Designing a nanobody against a fungal HPt domain

A phenylalanine just past the acidic opening stretch of the target stands out at this site, an aromatic ring on a helical surface that mixes nonpolar residues with glutamines and glutamates. The target is an HPt domain-containing protein from Pezizomycotina, and the binder is a nanobody. Every structure and binding effect described here is computed rather than measured.

Target sequence: MDDDEEEREFSKSIVFGFFEQAEQTFEEMKEALDKSDLAALASLGHFLKGSSATLGLTKVKDSCERIQHFGQKKDESGTVDEPDAAVCLKRIRETLKEVKEQYQEVEGVLRKFYA

Starting binder: QVQLVESGGGLVQAGGSLRLSCAASGAISSIKAMTWFRQAPGKEREFVAAVQKKDDKTTYLPSVKGRFTISRDNAKNTVYLQMSSLKPEDTAVYYCGGHKRPNFYFPYFVAYWGQGTQVTVSS

Predicted starting complex, target first:
Amino acid sequence: MDDDEEEREFSKSIVFGFFEQAEQTFEEMKEALDKSDLAALASLGHFLKGSSATLGLTKVKDSCERIQHFGQKKDESGTVDEPDAAVCLKRIRETLKEVKEQYQEVEGVLRKFYA
Amino acid sequence: QVQLVESGGGLVQAGGSLRLSCAASGAISSIKAMTWFRQAPGKEREFVAAVQKKDDKTTYLPSVKGRFTISRDNAKNTVYLQMSSLKPEDTAVYYCGGHKRPNFYFPYFVAYWGQGTQVTVSS
Repeated sequence: MDDDEEEREFSKSIVFGFFEQAEQTFEEMKEALDKSDLAALASLGHFLKGSSATLGLTKVKDSCERIQHFGQKKDESGTVDEPDAAVCLKRIRETLKEVKEQYQEVEGVLRKFYA
Repeated sequence: QVQLVESGGGLVQAGGSLRLSCAASGAISSIKAMTWFRQAPGKEREFVAAVQKKDDKTTYLPSVKGRFTISRDNAKNTVYLQMSSLKPEDTAVYYCGGHKRPNFYFPYFVAYWGQGTQVTVSS
């Protein structure tokens, strides 16, 4: 069996699985924002951070980490408390716009690579 | 919570076969995919095979494709790994993983681990 072809199909499966999970996670984040659910946002940020990290998508990973920290009522760095939930929600909303843009750019590149 | 119990490991000669089992119990409705990972001495835990609950779609590490088969028995809440044409490099502790999301290639995403079962392939 052709090892290069199998390796490409395996990596494509990983990447396209990530696209599916990222799109679902963005929708869940929007729903959590509508409900002001910081705990859910922290959990969703943590999940997508991990997914992005395994693919080396540094910008997306860093933005998701910020969402995780804000959902935990921390500042951007995760080391200083931010007790005002409204501030946390505002920062998450802004960061979600950024991460969607970063994601769409990477998605376009990767879809062309595997086309 | 979910509990995963592996069995079926052992010592086998190169070219031989083994069937691993992973019995799941507890709040298993949250599980969307089941996996096998393995860890050889001195190496990181690596993905071996996955099966998705929704459509029984399977995925394999390329080096085991054609030799290993993952399958499910819904009635028993059990996942199997049929291993054939075993090689010394397949020697590892094999772990069953349960996943709440179908992102199953990396240990980071495993929600529930079994304790592992040793597979040793001698030449």

Numbering is sequential along each chain, with no antibody scheme applied. Each variant is made from, and compared with, the best design so far, called the parent sequence. All edits are in the binder.

Q: The starting binder has no reliably modelled position on the target, so its contacts are unknown. What does P102L, in the CDR3 loop, do?

A: Predicted binding is essentially unchanged, and the parent sequence stays. Replacing the rigid proline leaves the placement just as uncertain.

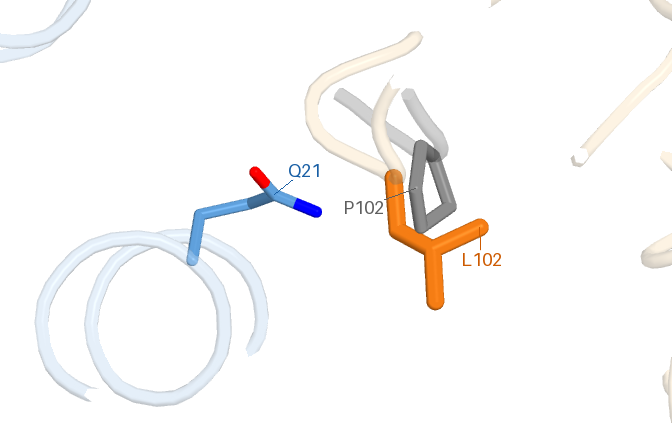
P102L is shown with target Q21, the old side chain in gray, the new one in orange and the target in blue. Only one of the repeated predictions is pictured each time, with dashes for its possible hydrogen bonds; a bond that most other predictions lack is treated as absent in the text.

Q: Y105E/F106S exchanges two CDR3 aromatics for an acid and a small polar residue. How does it fare?

A: Predicted affinity decreases. No dependable pose emerges, so a loss of useful nonpolar surface is only a guess.

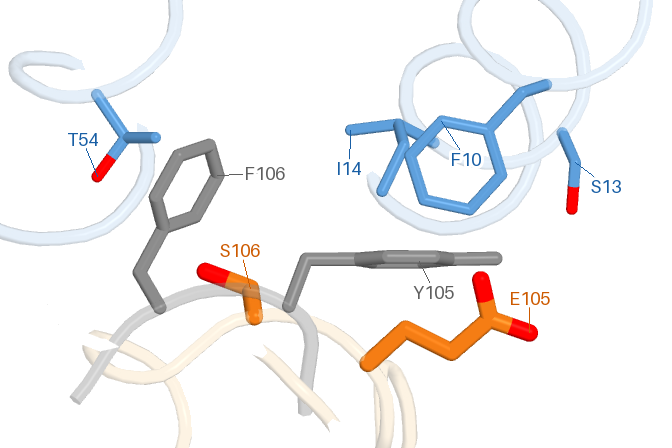
Y105E/F106S is shown with target F10, S13, I14 and T54.

Q: What happens when R101W/F109W puts two tryptophans into CDR3?

A: The variant underperforms in silico. The large rings do not settle the binder in place, and neither edit can be blamed separately.

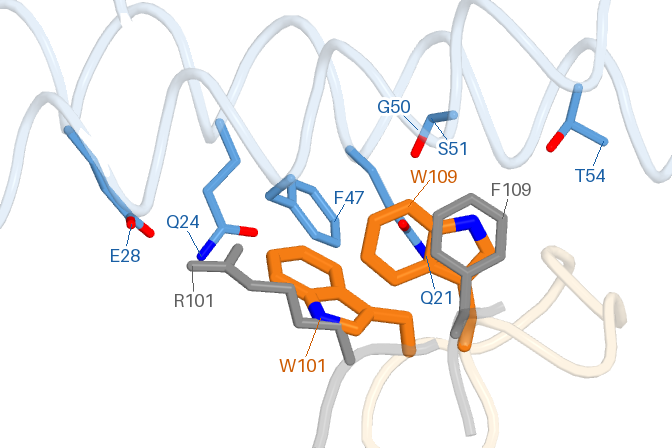
R101W/F109W is shown with target residues including Q21, E28, F47 and S51.

Q: R101K/Y105L keeps a positive charge at 101 and makes 105 aliphatic. What follows?

A: Predicted binding is reduced, with no trustworthy contacts to explain why.

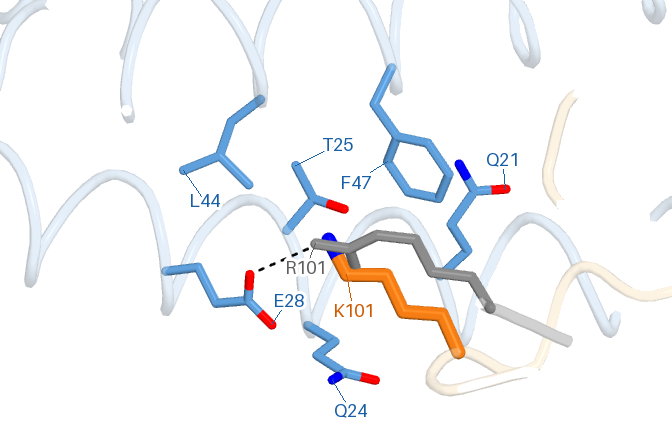
R101K is shown with target residues including Q21, Q24, E28 and F47.

Q: Y105D/Y108W adds an acid and enlarges a ring in CDR3. Which way does the prediction move?

A: This variant is predicted to bind more weakly. Its placement is unresolved, and so is the cause.

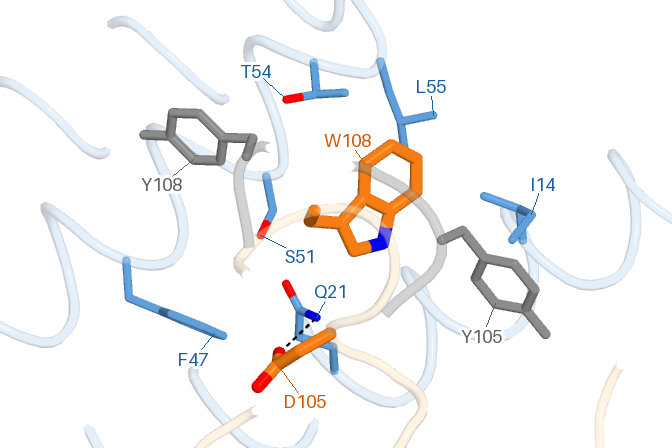
Y105D/Y108W is shown with target residues including I14, F47 and L55, the old binder laid onto the new pose.

Q: F106L/Y108S replaces two CDR3 rings with smaller side chains. What is the effect?

A: The calculation disfavors it. The rings may offer useful surface, but there is no reliable pose to check this against.

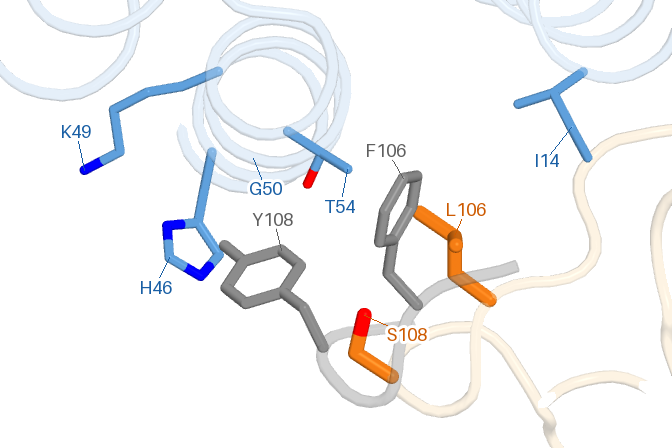
F106L/Y108S is shown with target I14, H46, K49, G50 and T54.

Q: How does R101Y/N103H, which adds rings earlier in the loop, compare?

A: Predicted affinity decreases, and the binder's position remains too uncertain to suggest a reason.

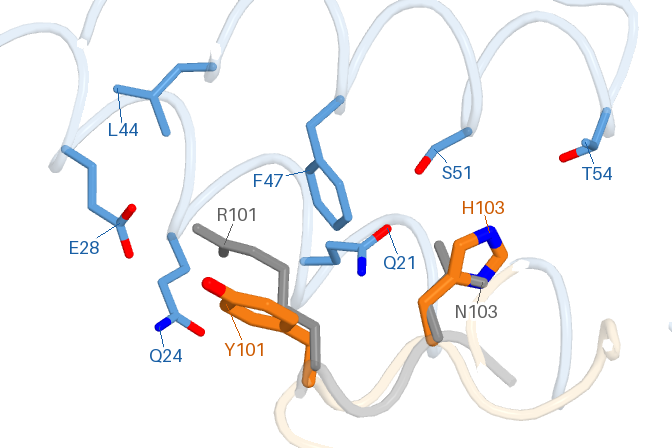
R101Y/N103H is shown with target residues including Q21, E28, F47 and S51.

Q: R101N swaps a long, charged side chain for a short, neutral amide. What does it do alone?

A: It underperforms in silico, again without a settled pose. The starting binder remains the parent sequence.

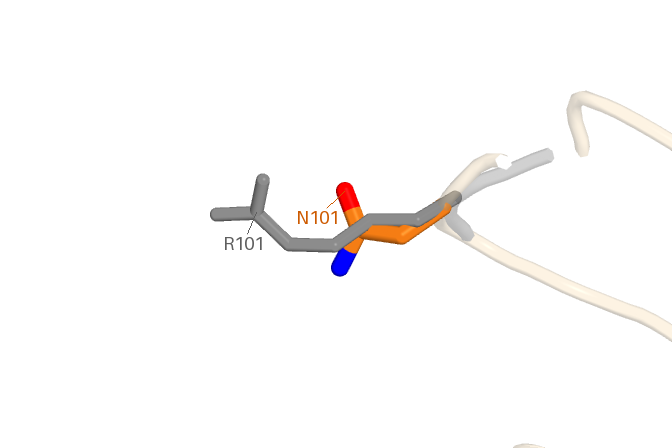
R101N is shown with the old binder laid onto the new pose and no target residue near enough to draw.

Q: In CDR3, H99A/Y105F trims a histidine to alanine and removes a tyrosine's hydroxyl. What is the outcome?

A: Predicted binding is greatly improved, and both edits are carried forward. The binder now has a defined pose, with F105 against target F10, S13 and I14, while A99 makes no lasting target contact. Phenylalanine may suit this largely nonpolar patch, and alanine may change how the loop sits, but their contributions cannot be separated.

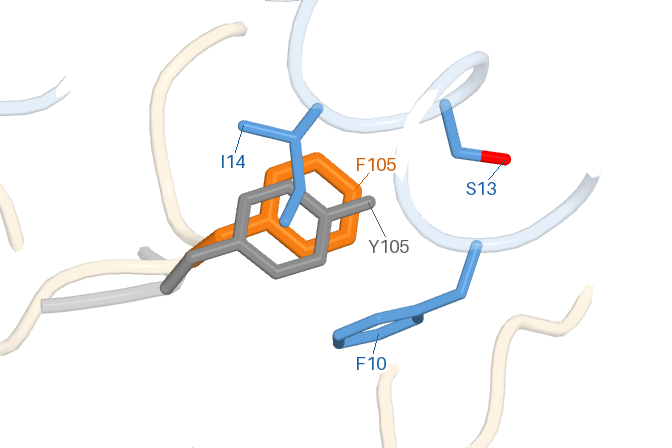
Y105F is shown with target F10, S13 and I14.

Q: Binder N103 rests against target Q21 and hydrogen bonds to target S51. What does N103F do?

A: Predicted affinity increases sharply, and the edit joins the parent sequence. F103 contacts target I14, G17, F18, Q21, S51 and L55. Burying a ring among these residues probably outweighs losing the hydrogen bond, even though binder F105 also leaves target F10 and binder F106 leaves target I14.

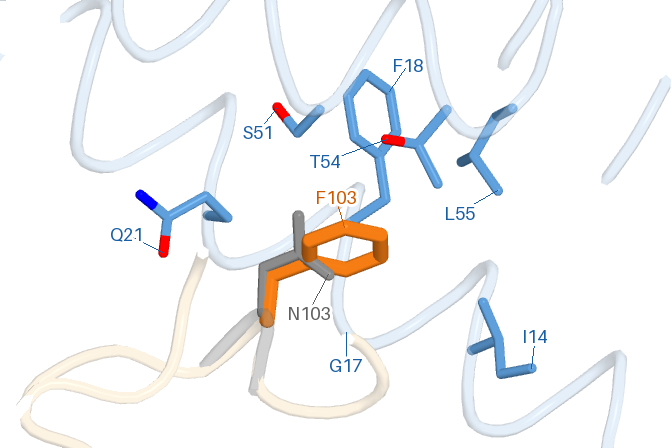
N103F is shown with target residues including I14, F18, S51 and L55.

Q: Binder T59, in CDR2, touches target F10. Binder R101 lies against target Q21 and F47 and forms a salt bridge with target E28. How does T59I/R101L fare?

A: It is predicted to bind far more weakly and is dropped. The pose becomes uncertain again. Losing the salt bridge or crowding target F10 could contribute, but this pair isolates neither cause.

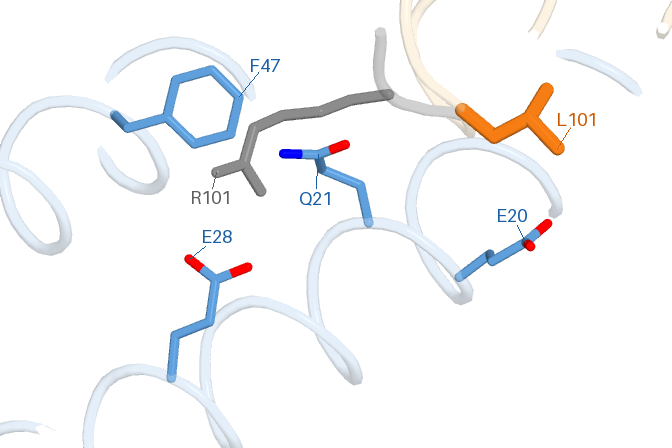
R101L is shown with target E20, Q21, E28 and F47, the variant laid onto the earlier design's pose.

Q: Binder P102 contacts target E20, Q21 and Q24, while binder F109 covers target F47, G50 and S51. What comes of P102Y/F109E?

A: Predicted binding is greatly reduced, so the parent sequence stays. Y102 touches only target E20, and E109 hydrogen bonds to target S51. Binder F105 and Y108 gain contacts with target F10 and G50, respectively. A plausible cost is replacing a well-packed ring with a charge that prefers water, although the tyrosine may also be responsible.

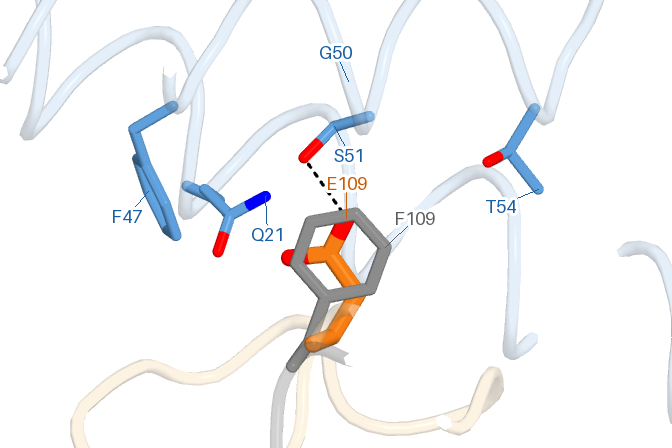
F109E is shown with target Q21, F47, G50, S51 and T54.

Q: Binder F103 sits among target residues that include I14, F18 and L55. What happens with F103D?

A: The calculation strongly disfavors it, and F103 stays. The variant has no reliable pose. Aspartate probably fills too little of this nonpolar patch and is costly to strip of water.

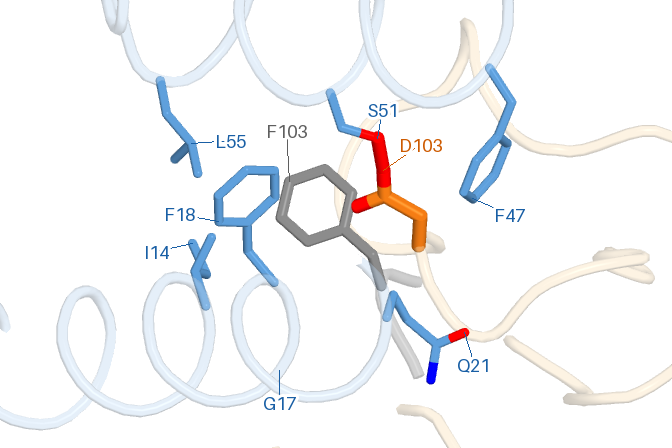
F103D is shown with target residues including I14, F18, S51 and L55.

Q: R101V/P102H replaces the arginine paired with target E28 and the proline beside target E20, Q21 and Q24. What is the result?

A: Predicted affinity is about the same, and the parent sequence is retained. V101 still touches target Q21 and F47. H102 hydrogen bonds to target E20 and Q24 and has a backbone hydrogen bond with Q21. Binder K32 gains a hydrogen bond to target Q24 and binder K54 a salt bridge to target E20, while F103 leaves target G17. The new polar contacts may offset the lost E28 bridge, which appears dispensable.

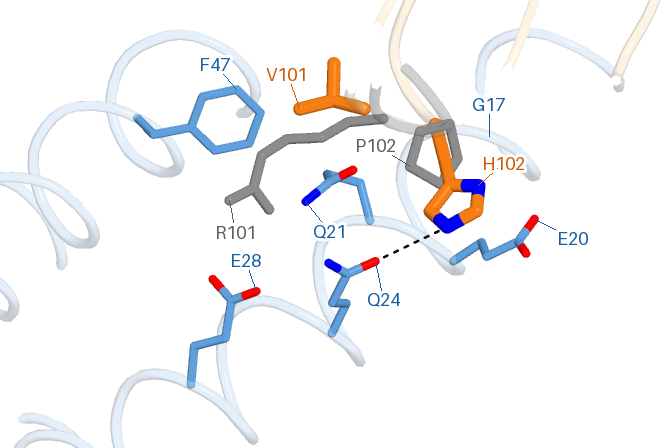
R101V/P102H is shown with target G17, E20, Q21, Q24, E28 and F47.

Q: Binder Q52, in CDR2, has no consistent target contact, and P102 meets target E20, Q21 and Q24. How does Q52R/P102L compare?

A: It is predicted to bind more tightly and becomes the parent sequence. R52 forms a salt bridge with target E20, while L102 lies against E20 and makes a backbone hydrogen bond with target Q21. Binder K32 hydrogen bonds to target Q24, and F103 loses contact with target G17 and Q21. The charge pairing is a likely contributor, but leucine may help too, since its earlier neutral result came in a binder with no settled pose.

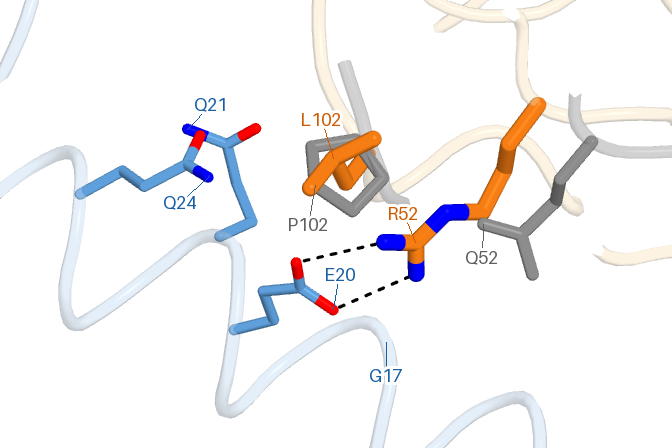
Q52R/P102L is shown with target G17, E20, Q21 and Q24.

Q: Binder R101 contacts target Q21, F47 and E28, and binder Y108 hydrogen bonds to target H46. What does R101N/Y108E do?

A: It outperforms the parent sequence in silico, and both edits are kept. N101 stays against target Q21 and F47 without the salt bridge, and E108 has no persistent target contact. These contacts do not explain the gain. R101N alone was disfavored in the starting binder, so the difference may lie in the surrounding sequence or in Y108E.

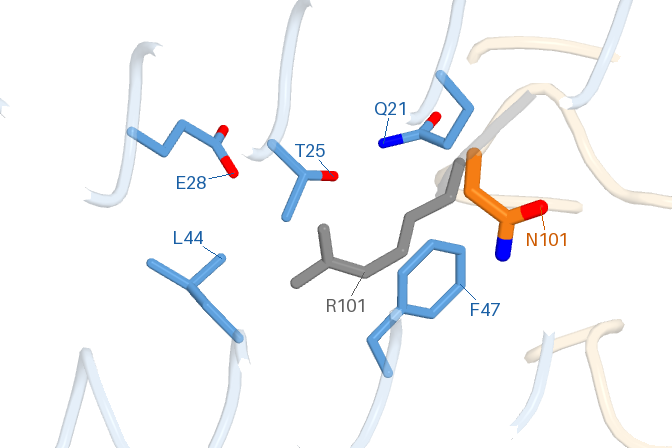
R101N is shown with target Q21, T25, E28, L44 and F47.

The best design overall carries Q52R/H99A/R101N/P102L/N103F/Y105F/Y108E. Its predicted binding is far better than that of the starting binder, and its interface is modelled with confidence.

Final sequence: QVQLVESGGGLVQAGGSLRLSCAASGAISSIKAMTWFRQAPGKEREFVAAVRKKDDKTTYLPSVKGRFTISRDNAKNTVYLQMSSLKPEDTAVYYCGGAKNLFFFFPEFVAYWGQGTQVTVSS

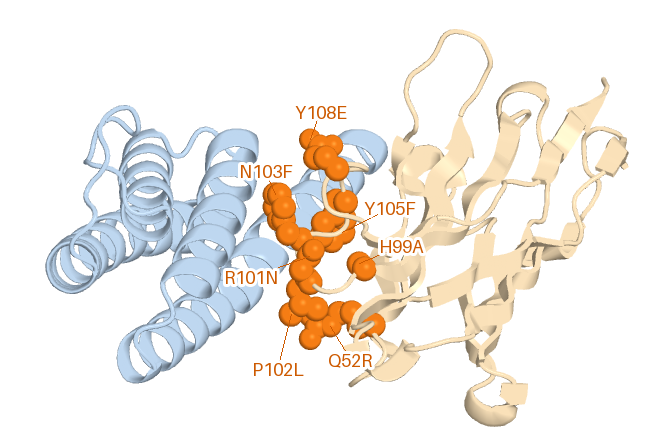
The whole final complex is shown with the target in pale blue, the binder in pale orange and the side chains that differ from the start as orange spheres.

Against this target, the predictions favor a cluster of phenylalanines in CDR3. Binder F103 has the clearest support, lying against target I14, F18, S51, T54 and L55. Around it, F105 meets target S13 and I14, F106 meets target I14 and T54, and F109 covers target F47, G50 and S51. Target F10 is held by the binder's own F47, T59, L61 and P62, with P62 also reaching target E6 and E7.

At the polar edge, the favored design offers R52 as a positive partner for target E20, K32 as a hydrogen bond donor to target Q24, and a backbone hydrogen bond between L102 and target Q21. Binder position 101 rests against target Q21 and F47 but need not be charged. The calculations argue most directly against aspartate at 103. They also disfavor the variants that put acids or smaller side chains at 105, 106 or 109, and the pair T59I/R101L, although those edits are tested only in combination.